Interviewer: The target is TnpB, an IS66 family insertion sequence accessory protein from Burkholderiaceae: MIAPPGGTRVWLAAGVTDMRRGMDGLAALVQSALGRDPFSGHIFLFRGRRGDLIKILWWSGDGMNLYAKRLERGRFVWPQADSGTVHLSAAQLSMLLEGIDWRHPERTWQPTHAA

The starting antibody Fv, numbered sequentially along each chain, is: VH: EVQLVESGGGLIQPGGSLRLSCAASGLTFRSYGLSWVRQAPGKGLEWVSVIHSRGLIYYADSVKGRFTISRDNSKNTLYLQMNSLRAEDTAVYYCARNYRFRSSWGQGTLVTVSS VL: DIQMTQSPSSLSASVGDRVTITCQASQDIYSELNWYQQKPGKAPKLLIYDATKLQTGVPSRFSGSGSGTDFTFTISSLQPEDIATYYCQQSLPTPRTFGQGTRLEIK

A model of the two together, with the target as the first chain:
Amino acid sequence: MIAPPGGTRVWLAAGVTDMRRGMDGLAALVQSALGRDPFSGHIFLFRGRRGDLIKILWWSGDGMNLYAKRLERGRFVWPQADSGTVHLSAAQLSMLLEGIDWRHPERTWQPTHAA
Amino acid sequence: EVQLVESGGGLIQPGGSLRLSCAASGLTFRSYGLSWVRQAPGKGLEWVSVIHSRGLIYYADSVKGRFTISRDNSKNTLYLQMNSLRAEDTAVYYCARNYRFRSSWGQGTLVTVSS
Amino acid sequence: DIQMTQSPSSLSASVGDRVTITCQASQDIYSELNWYQQKPGKAPKLLIYDATKLQTGVPSRFSGSGSGTDFTFTISSLQPEDIATYYCQQSLPTPRTFGQGTRLEIK
């Protein structure tokens, strides 16, 4: 998997997406439903109804890239549809791709122990 | 080295039609989204339309239904068919390629809509 | 559509001055903002992309800052060749929209 250039942002489309959509269908959805530019060079993530499948759409400047991942077990943690388009940090994307709760990691404890 | 050259501007009466052309060189034409941006005399810039390499199109509301963007990848040429022209369409029309830091503009072609 | 509001609409300054132009977006656009320079009779030229990143070949006296809704463009030491109109432009949602421009003149 080729790494995107520096400054590439990751956007998550909240809610359920019809996973039968291909590259062009998802690009149209980015434009019509999210109001974003699917050819901006930024990454767009979609999740299906069952919650175990995501698709990642990325225009690399010379081609449209579509990546799909299905979890063997569990579901991707995903915001409800009323959240719209959500920005993910690199750390959040990494946790999301592993099926981890990227919004509230288990270790929320802070290092200040004397208090 | 990217070059974009517009042509087809001129003087036309209201209700008339013009077709603008933009000849491109120094790039892999079929791989890029291309846009028309206009600037009325003494005014700012307005994004008119974009056509992407895979055929996804956007129009500004001010031109929707009257203007048609198209591309001919075999001739490395972008077109803007302008119908039902109005005085407010008077502007210099630029052909542009903008993707992240990659920014190329033509020198523009003047369209004047006047009785 | 996202409205982009620039201030001031025109500005007069002396060679060597620090020049500041601001741009406000009607909605959060994160860092999806570009700055263009347009000299009379010429096409716009990209100076700053992603709010803060300097385009290749652009002098280091030009800079950009900000995120969210409030953005700033700065010329640290104004030069005679910097006479132009400057535009901010957002690229987050379609349509891409420009500010109304700031005309910069030398006193």
């Amino acid at each position: 998997m080729i790494a995107p250039p520096g400054g590439t942002r990751v956007w998550l489309a909240a809610g359920v997406t019809d996973m039968r959509r291909g590259m062009d269908g998802l690009a149209a959805l980015v434009q019509s439903a999210l109001g974003r530019d699917p050819f901006s060079g930024h990454i767009f993530l979609f999740r299906g109804r069952r919650g175990d499948l995501i698709k990642i759409l990325w225009w690399s400047g010379d081609g449209m890239n579509l990546y799909a991942k299905r979890l063997e077990r569990g579901r991707f943690v995903w915001p409800q549809a009323d959240s719209g388009t959500v920005h993910l940090s690199a750390a959040q994307l990494s946790m999301l791709l592993e099926g981890i709760d990227w919004r509230h990691p288990e270790r929320t404890w802070q290092p200040t122990h004397a208090a | 080295e990217v070059q974009l050259v517009e042509s087809g501007g001129g003087l036309i009466q209201p209700g008339g039609s013009l077709r603008l052309s933009c000849a491109a060189s120094g790039l892999t034409f079929r791989s890029y989204g291309l846009s028309w941006v206009r600037q009325a005399p003494g005014k700012g810039l307005e994004w008119v339309s974009v056509i992407h390499s895979r055929g996804l199109i956007y129009y500004a509301d001010s031109v929707k239904g009257r203007f048609t963007i198209s591309r001919d990848n075999s001739k490395n040429t972008l077109y803007l068919q302008m119908n039902s022209l109005r005085a407010e369409d008077t502007a210099v029309y630029y052909c542009a390629r903008n993707y992240r830091f990659r920014s190329s503009w033509g020198q523009g072609t003047l369209v004047t809509v006047s009785s | 559509d996202i409205q982009m509001t620039q201030s001031p609409s025109s500005l007069s300054a002396s060679v060597g001055d620090r020049v500041t132009i601001t741009c406000q977006a009607s909605q959060d656009i994160y860092s999806e903002l570009n700055w263009y320079q347009q000299k009379p009779g010429k096409a716009p030229k990209l100076l700053i992309y992603d709010a803060t990143k300097l385009q290749t070949g652009v002098p280091s006296r030009f800079s950009g800052s900000g995120s969210g809704t409030d953005f700033t463009f700065t010329i640290s030491s104004l030069q005679p060749e910097d006479i132009a109109t400057y535009y901010c432009q957002q690229s987050l949602p379609t349509p891409r929209t420009f500010g109304q421009g700031t005309r910069l003149e030398i006193k």

How does it sit?

Designer: Heavy-chain CDR-H2 covers the target's Phe39 and neighboring helix, with Arg54 pairing with target Asp24, while CDR-H3 lies against target Gly41 and Trp59. Light-chain loops meet target Arg9, Trp11 and the Gly35–Asp37 stretch. All structures and binding outcomes here come from computation, not measurement.

Interviewer: What does heavy-chain S53N do?

Designer: It is predicted to diminish binding. Ser53 only grazes target Phe39 and Trp59, and with asparagine the complex cannot be placed reliably. Space may be limited there.

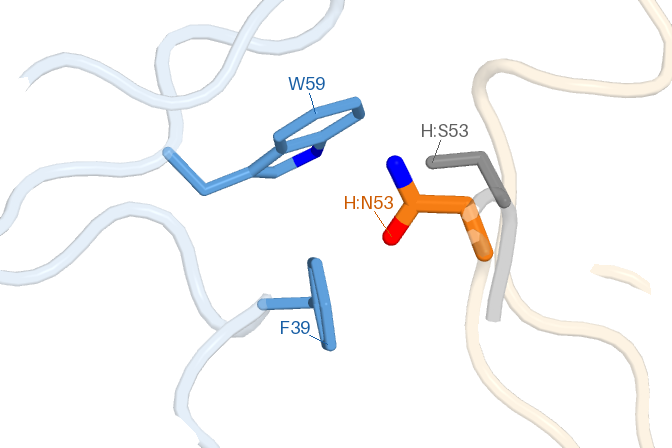
Heavy-chain S53N near target Phe39 and Trp59, with the old side chain gray, the new one orange and target residues blue. Throughout, dashed lines are the polar contacts of just the one model drawn; the description keeps to bonds found in a majority of the models.

Interviewer: And light-chain L92Y?

Designer: This design is expected to be a weaker binder. Leu92 rests against target Trp11 and Arg36, while tyrosine leaves the binding mode uncertain. Its polar hydroxyl may fit poorly.

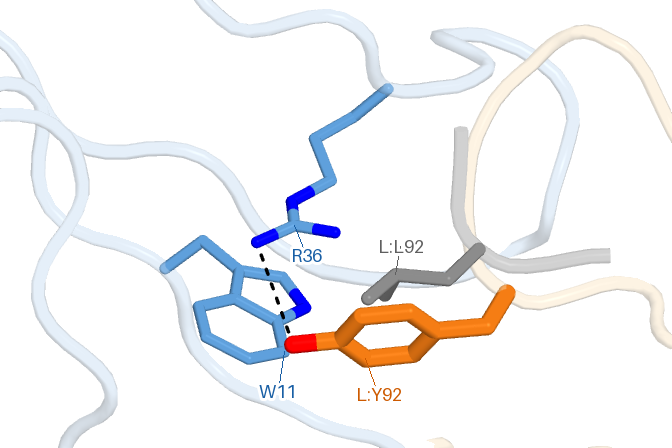
Light-chain L92Y with target Trp11 and Arg36.

Interviewer: How about heavy-chain Y99L/R100K?

Designer: The pair is predicted to be harmful. Tyr99 lies across target Ser40, Gly41, Trp59 and Gly61, and Arg100 hydrogen-bonds to target Thr8 and nearby glycine backbones. No dependable structure emerges. Losing either the flat ring or arginine's multiple hydrogen-bond donors could be responsible.

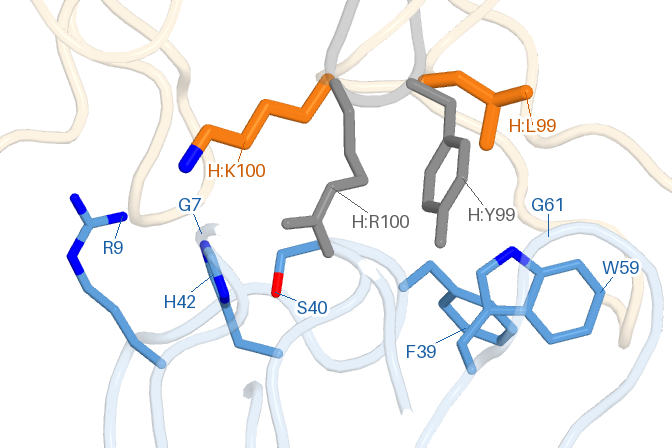
Heavy-chain Y99L/R100K overlaid on the earlier pose, near target Gly7, Ser40, Trp59 and Gly61.

Interviewer: What about heavy-chain L56G?

Designer: Binding is predicted to diminish. Leu56 nestles among target Ala27, Ala28, Gln31, Pro38 and Phe39. Glycine probably leaves this largely hydrophobic patch unfilled, and the docking becomes uncertain.

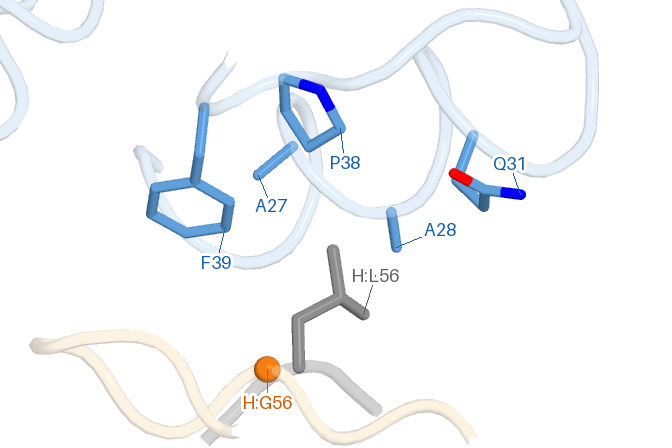
Heavy-chain L56G with target Ala27, Ala28, Gln31, Pro38 and Phe39.

Interviewer: How does heavy-chain S31N/Y99F fare?

Designer: It is predicted to boost binding and becomes the incumbent, the design to beat. Phe99 keeps tyrosine's packing without its hydrogen bond to the target Trp59 backbone, so that bond seems dispensable. Asn31, like serine, only skims target Trp59 and Gly61, while heavy-chain Arg54 gains contact with target Phe39. Neither substitution can take sole credit.

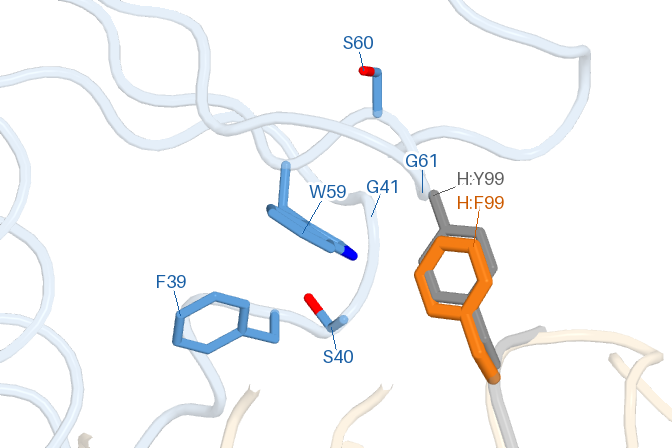
Heavy-chain Y99F with target Ser40, Gly41, Trp59 and Gly61.

Interviewer: And heavy-chain F99W/R100Y on that background?

Designer: This is expected to be a much weaker binder. No reliable arrangement replaces Phe99's packing and Arg100's hydrogen bonds to target Thr8 and Gly41. Tryptophan may be too bulky, or tyrosine unable to reproduce those bonds.

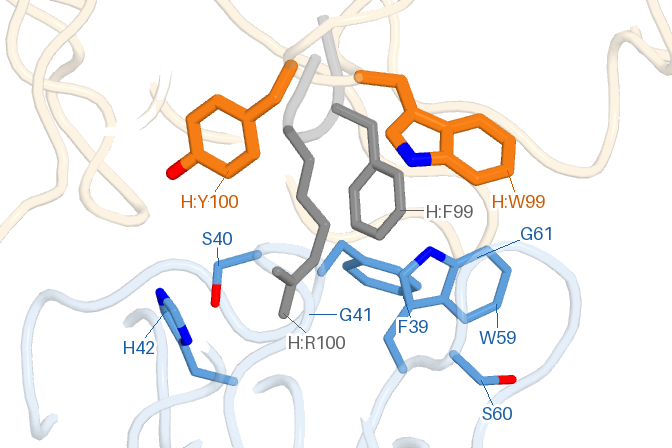
Heavy-chain F99W/R100Y overlaid on the earlier pose, near target Ser40, Gly41, His42 and Trp59.

Interviewer: What happens with light-chain L92F?

Designer: It is predicted to be helpful and is carried forward. Phe92 retains contact with target Trp11 and Arg36 and adds a backbone hydrogen bond to Arg36, although light-chain Ser31 and Glu32 lose some contact with target Arg9. A ring apparently suits this spot, provided it lacks tyrosine's hydroxyl.

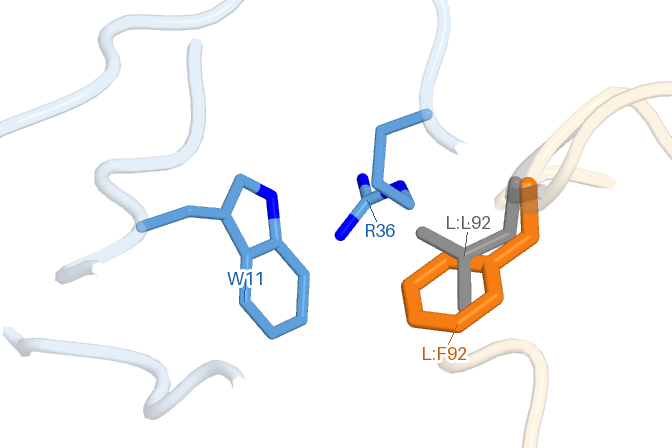
Light-chain L92F with target Trp11 and Arg36.

Interviewer: And light-chain T94L?

Designer: Expected to be a stronger binder, it becomes the incumbent. Thr94 offers only a main-chain hydrogen bond with target Gly35. Leucine preserves it and also settles against target Gln31, Gly35, Arg36 and Asp37, probably burying more surface. Heavy-chain Leu56 and Tyr58 gain contacts with target Ala27 and Gln31, respectively.

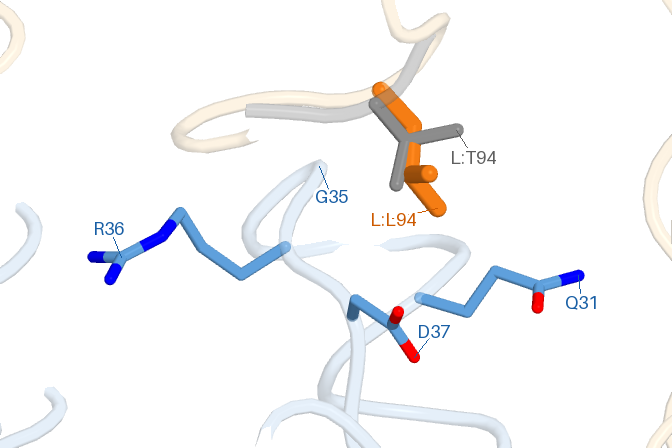
Light-chain T94L with target Gln31, Gly35, Arg36 and Asp37.

Interviewer: What does heavy-chain R54N do?

Designer: It is predicted to diminish binding sharply. Short, neutral asparagine still touches target Phe39 but gives up the Asp24 salt bridge and Met23 contact. Heavy-chain Leu56 also loses target Pro38 and Phe39. A new hydrogen bond from heavy-chain His52 to target Asp37 evidently cannot compensate.

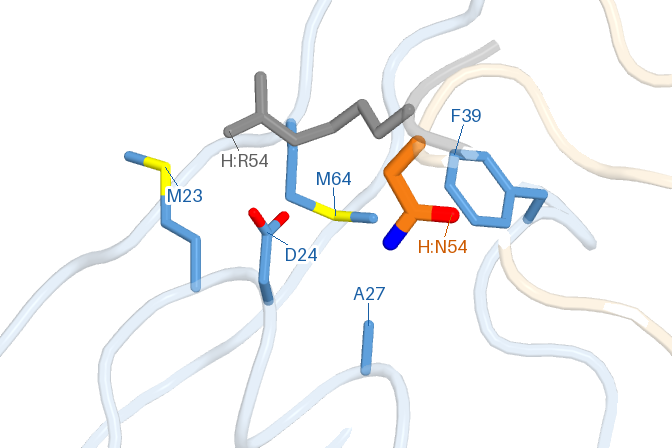
Heavy-chain R54N with target Met23, Asp24 and Phe39.

Interviewer: How about light-chain L94M?

Designer: The substitution is predicted to be harmful. Methionine keeps the main-chain bond with target Gly35 but no longer nestles against that residue, and heavy-chain Arg54 loses target Met23. Branched leucine may fit this surface more snugly than a flexible, linear side chain.

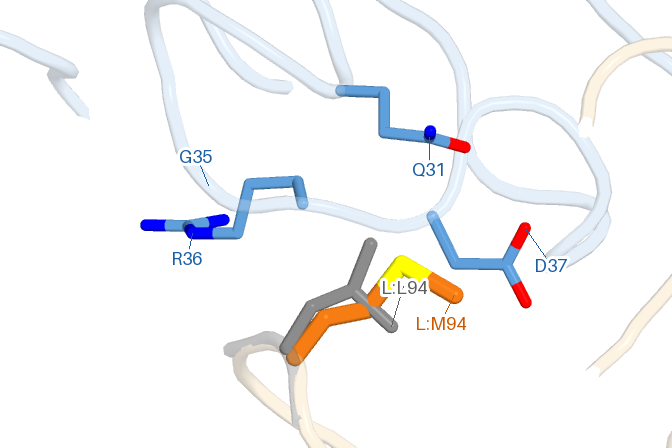
Light-chain L94M with target Gln31, Gly35, Arg36 and Asp37.

Interviewer: And light-chain D50S?

Designer: A much weaker binder is expected. Asp50 only brushes target Arg9, and serine makes no lasting contact. So small a contact change hardly explains the drop, but negative charge near that arginine may matter.

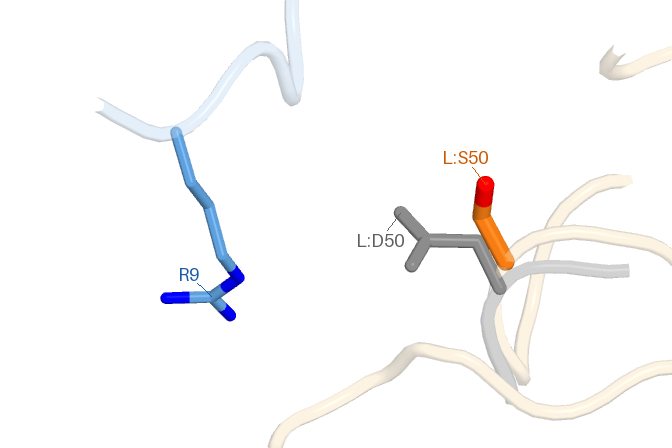
Light-chain D50S with target Arg9.

Interviewer: What about heavy-chain R54Y/light-chain F92V?

Designer: Together they are predicted to be very harmful. Tyrosine cannot form Arg54's salt bridge with target Asp24, and valine offers less surface than Phe92 to target Trp11 and Arg36. The complex is too uncertain to model, and the two effects cannot be separated.

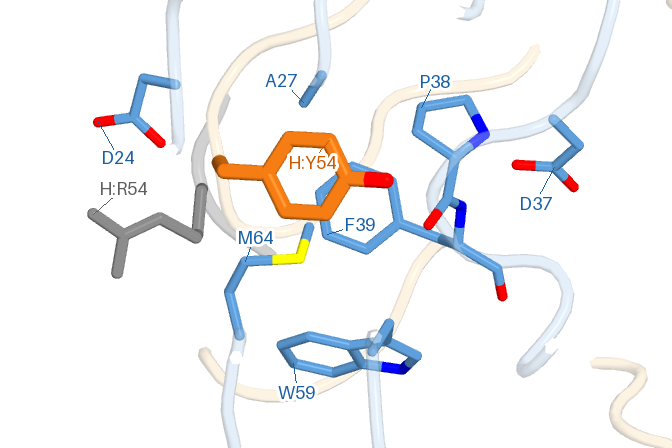
Heavy-chain R54Y overlaid on the earlier pose, near target Asp24, Ala27 and Phe39.

Interviewer: How does light-chain P93G fare?

Designer: It is predicted to boost binding and joins the incumbent. Proline lightly touches target Gly35 and Arg36, glycine only Gly35, and heavy-chain Arg100 loses its packing against target Gly41. The contacts do not explain the gain; perhaps a freer backbone helps seat light-chain Phe92 and Leu94.

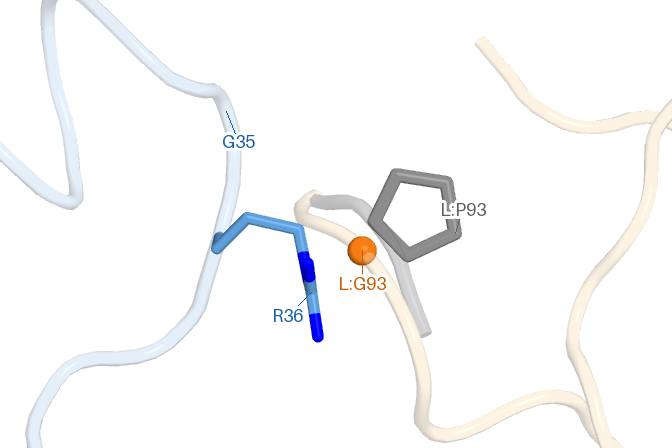
Light-chain P93G with target Gly35 and Arg36.

Interviewer: And heavy-chain N98S?

Designer: It is predicted to be harmless but no improvement, so the incumbent stays. Neither residue consistently touches the target. Elsewhere, heavy-chain Arg100 regains packing against target Gly41 while Arg54 loses target Met23.

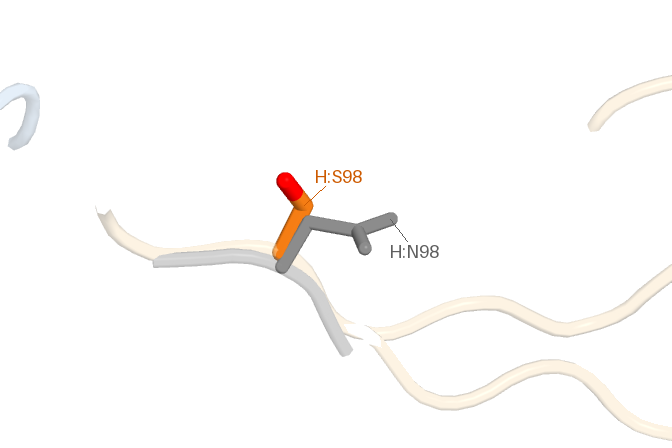
Heavy-chain N98S, with no target residue close enough to draw.

Interviewer: What does heavy-chain Y58F do?

Designer: Predicted binding stays about the same, and the incumbent keeps tyrosine. Both rings lean against target Gln31, suggesting that the hydroxyl contributes little.

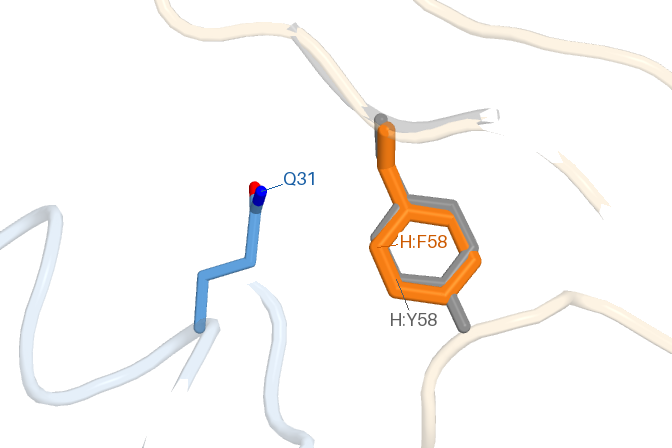
Heavy-chain Y58F with target Gln31.

Interviewer: How about heavy-chain S53N/light-chain E32D?

Designer: This design is expected to be a weaker binder. Asn53 touches target Trp59 as serine does. The shorter Asp32 keeps the Arg9 salt bridge and His42 hydrogen bond to the target, but loses the Arg36 bridge and His42 packing. Light-chain Asp50's bridge to target Arg9, present in the incumbent, disappears, as do heavy-chain Arg54's contacts with target Met23 and Phe39. Since S53N alone is unfavorable earlier, E32D's share is unclear.

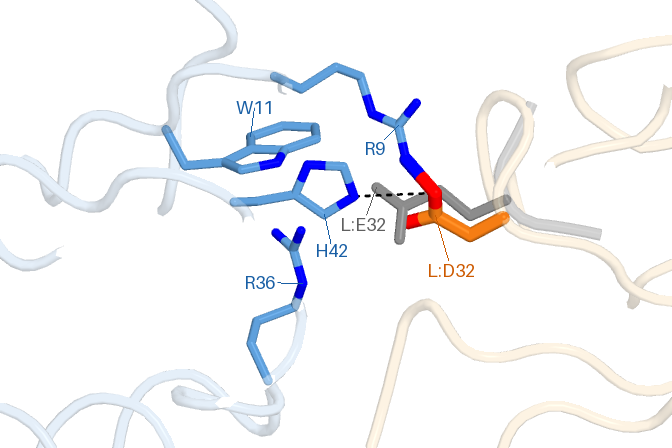
Light-chain E32D with target Arg9, Arg36 and His42.

Interviewer: And heavy-chain G33L/Y58F?

Designer: Binding is predicted to diminish greatly. Phe58 still meets target Gln31, and Leu33 reaches target Phe39 and Trp59, which glycine does not. However, heavy-chain Ser53 loses target Trp59, and Arg54 loses Met23 and Phe39. Because Y58F alone is neutral, leucine is the likely cause, perhaps by crowding out CDR-H2.

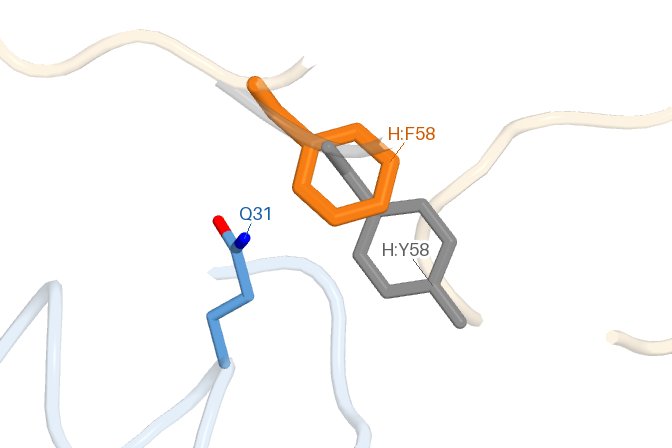
Heavy-chain Y58F with target Gln31.

Interviewer: What happens with light-chain Y30R?

Designer: It is predicted to be strongly harmful. Tyr30 lies against target Arg9, Trp11 and His87. Arginine keeps the latter two and hydrogen-bonds to His87, but loses Arg9, and light-chain Glu32's salt bridge to Arg9 breaks. Repulsion between the two arginines is a plausible reason.

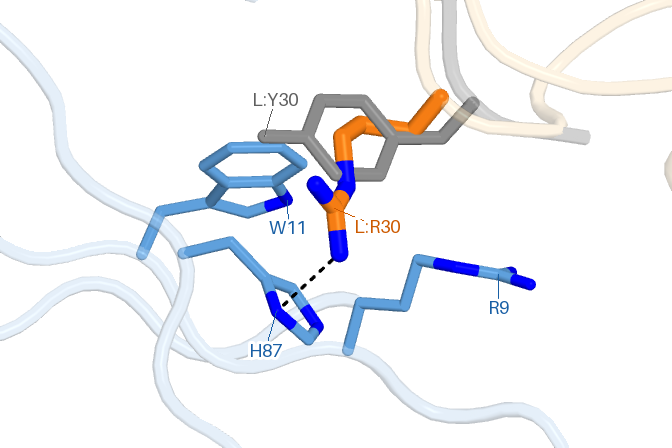
Light-chain Y30R with target Arg9, Trp11 and His87.

Interviewer: Which design comes out best?

Designer: The one carrying heavy-chain S31N/Y99F and light-chain L92F/P93G/T94L. It is expected to be a far stronger binder than the start, though its modelled interface is only moderately confident.

Its sequence is: VH: EVQLVESGGGLIQPGGSLRLSCAASGLTFRNYGLSWVRQAPGKGLEWVSVIHSRGLIYYADSVKGRFTISRDNSKNTLYLQMNSLRAEDTAVYYCARNFRFRSSWGQGTLVTVSS VL: DIQMTQSPSSLSASVGDRVTITCQASQDIYSELNWYQQKPGKAPKLLIYDATKLQTGVPSRFSGSGSGTDFTFTISSLQPEDIATYYCQQSFGLPRTFGQGTRLEIK

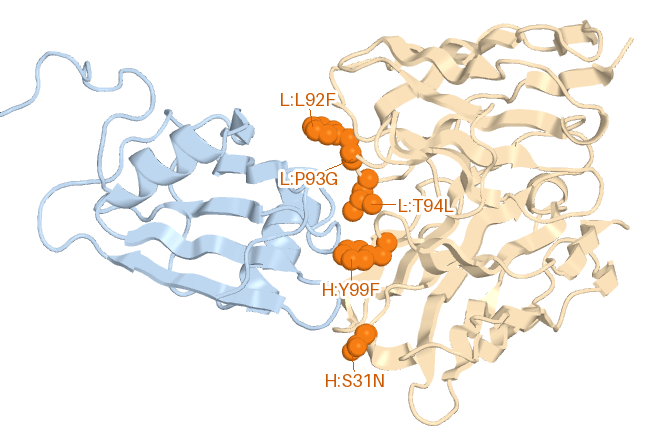
The whole final complex, with the target pale blue, the binder pale orange and side chains that differ from the start as orange spheres.

Interviewer: So what does this target want from a binder?

Designer: The predictions favor complementary charges around well-fitted hydrophobic side chains. On the heavy chain, that means Arg54 for target Asp24, Leu56 for the patch around target Phe39, Phe99 against target Trp59, and probably Arg100 for hydrogen bonds to target Thr8 and Gly41. Either tyrosine or phenylalanine serves at position 58.

On the light chain, they favor Tyr30 and the acidic Glu32 and Asp50 around target Arg9, Phe92 against target Trp11 and Arg36, a flexible Gly93, and Leu94 along the target's Gly35 loop. Arg96 pairs with target Asp37, though no substitution tests it.

They disfavor adding positive charge or removing negative charge near target Arg9, enlarging heavy-chain Gly33 or Ser53, shortening heavy-chain Arg54 or Leu56, and placing tyrosine at light-chain 92 or methionine at 94.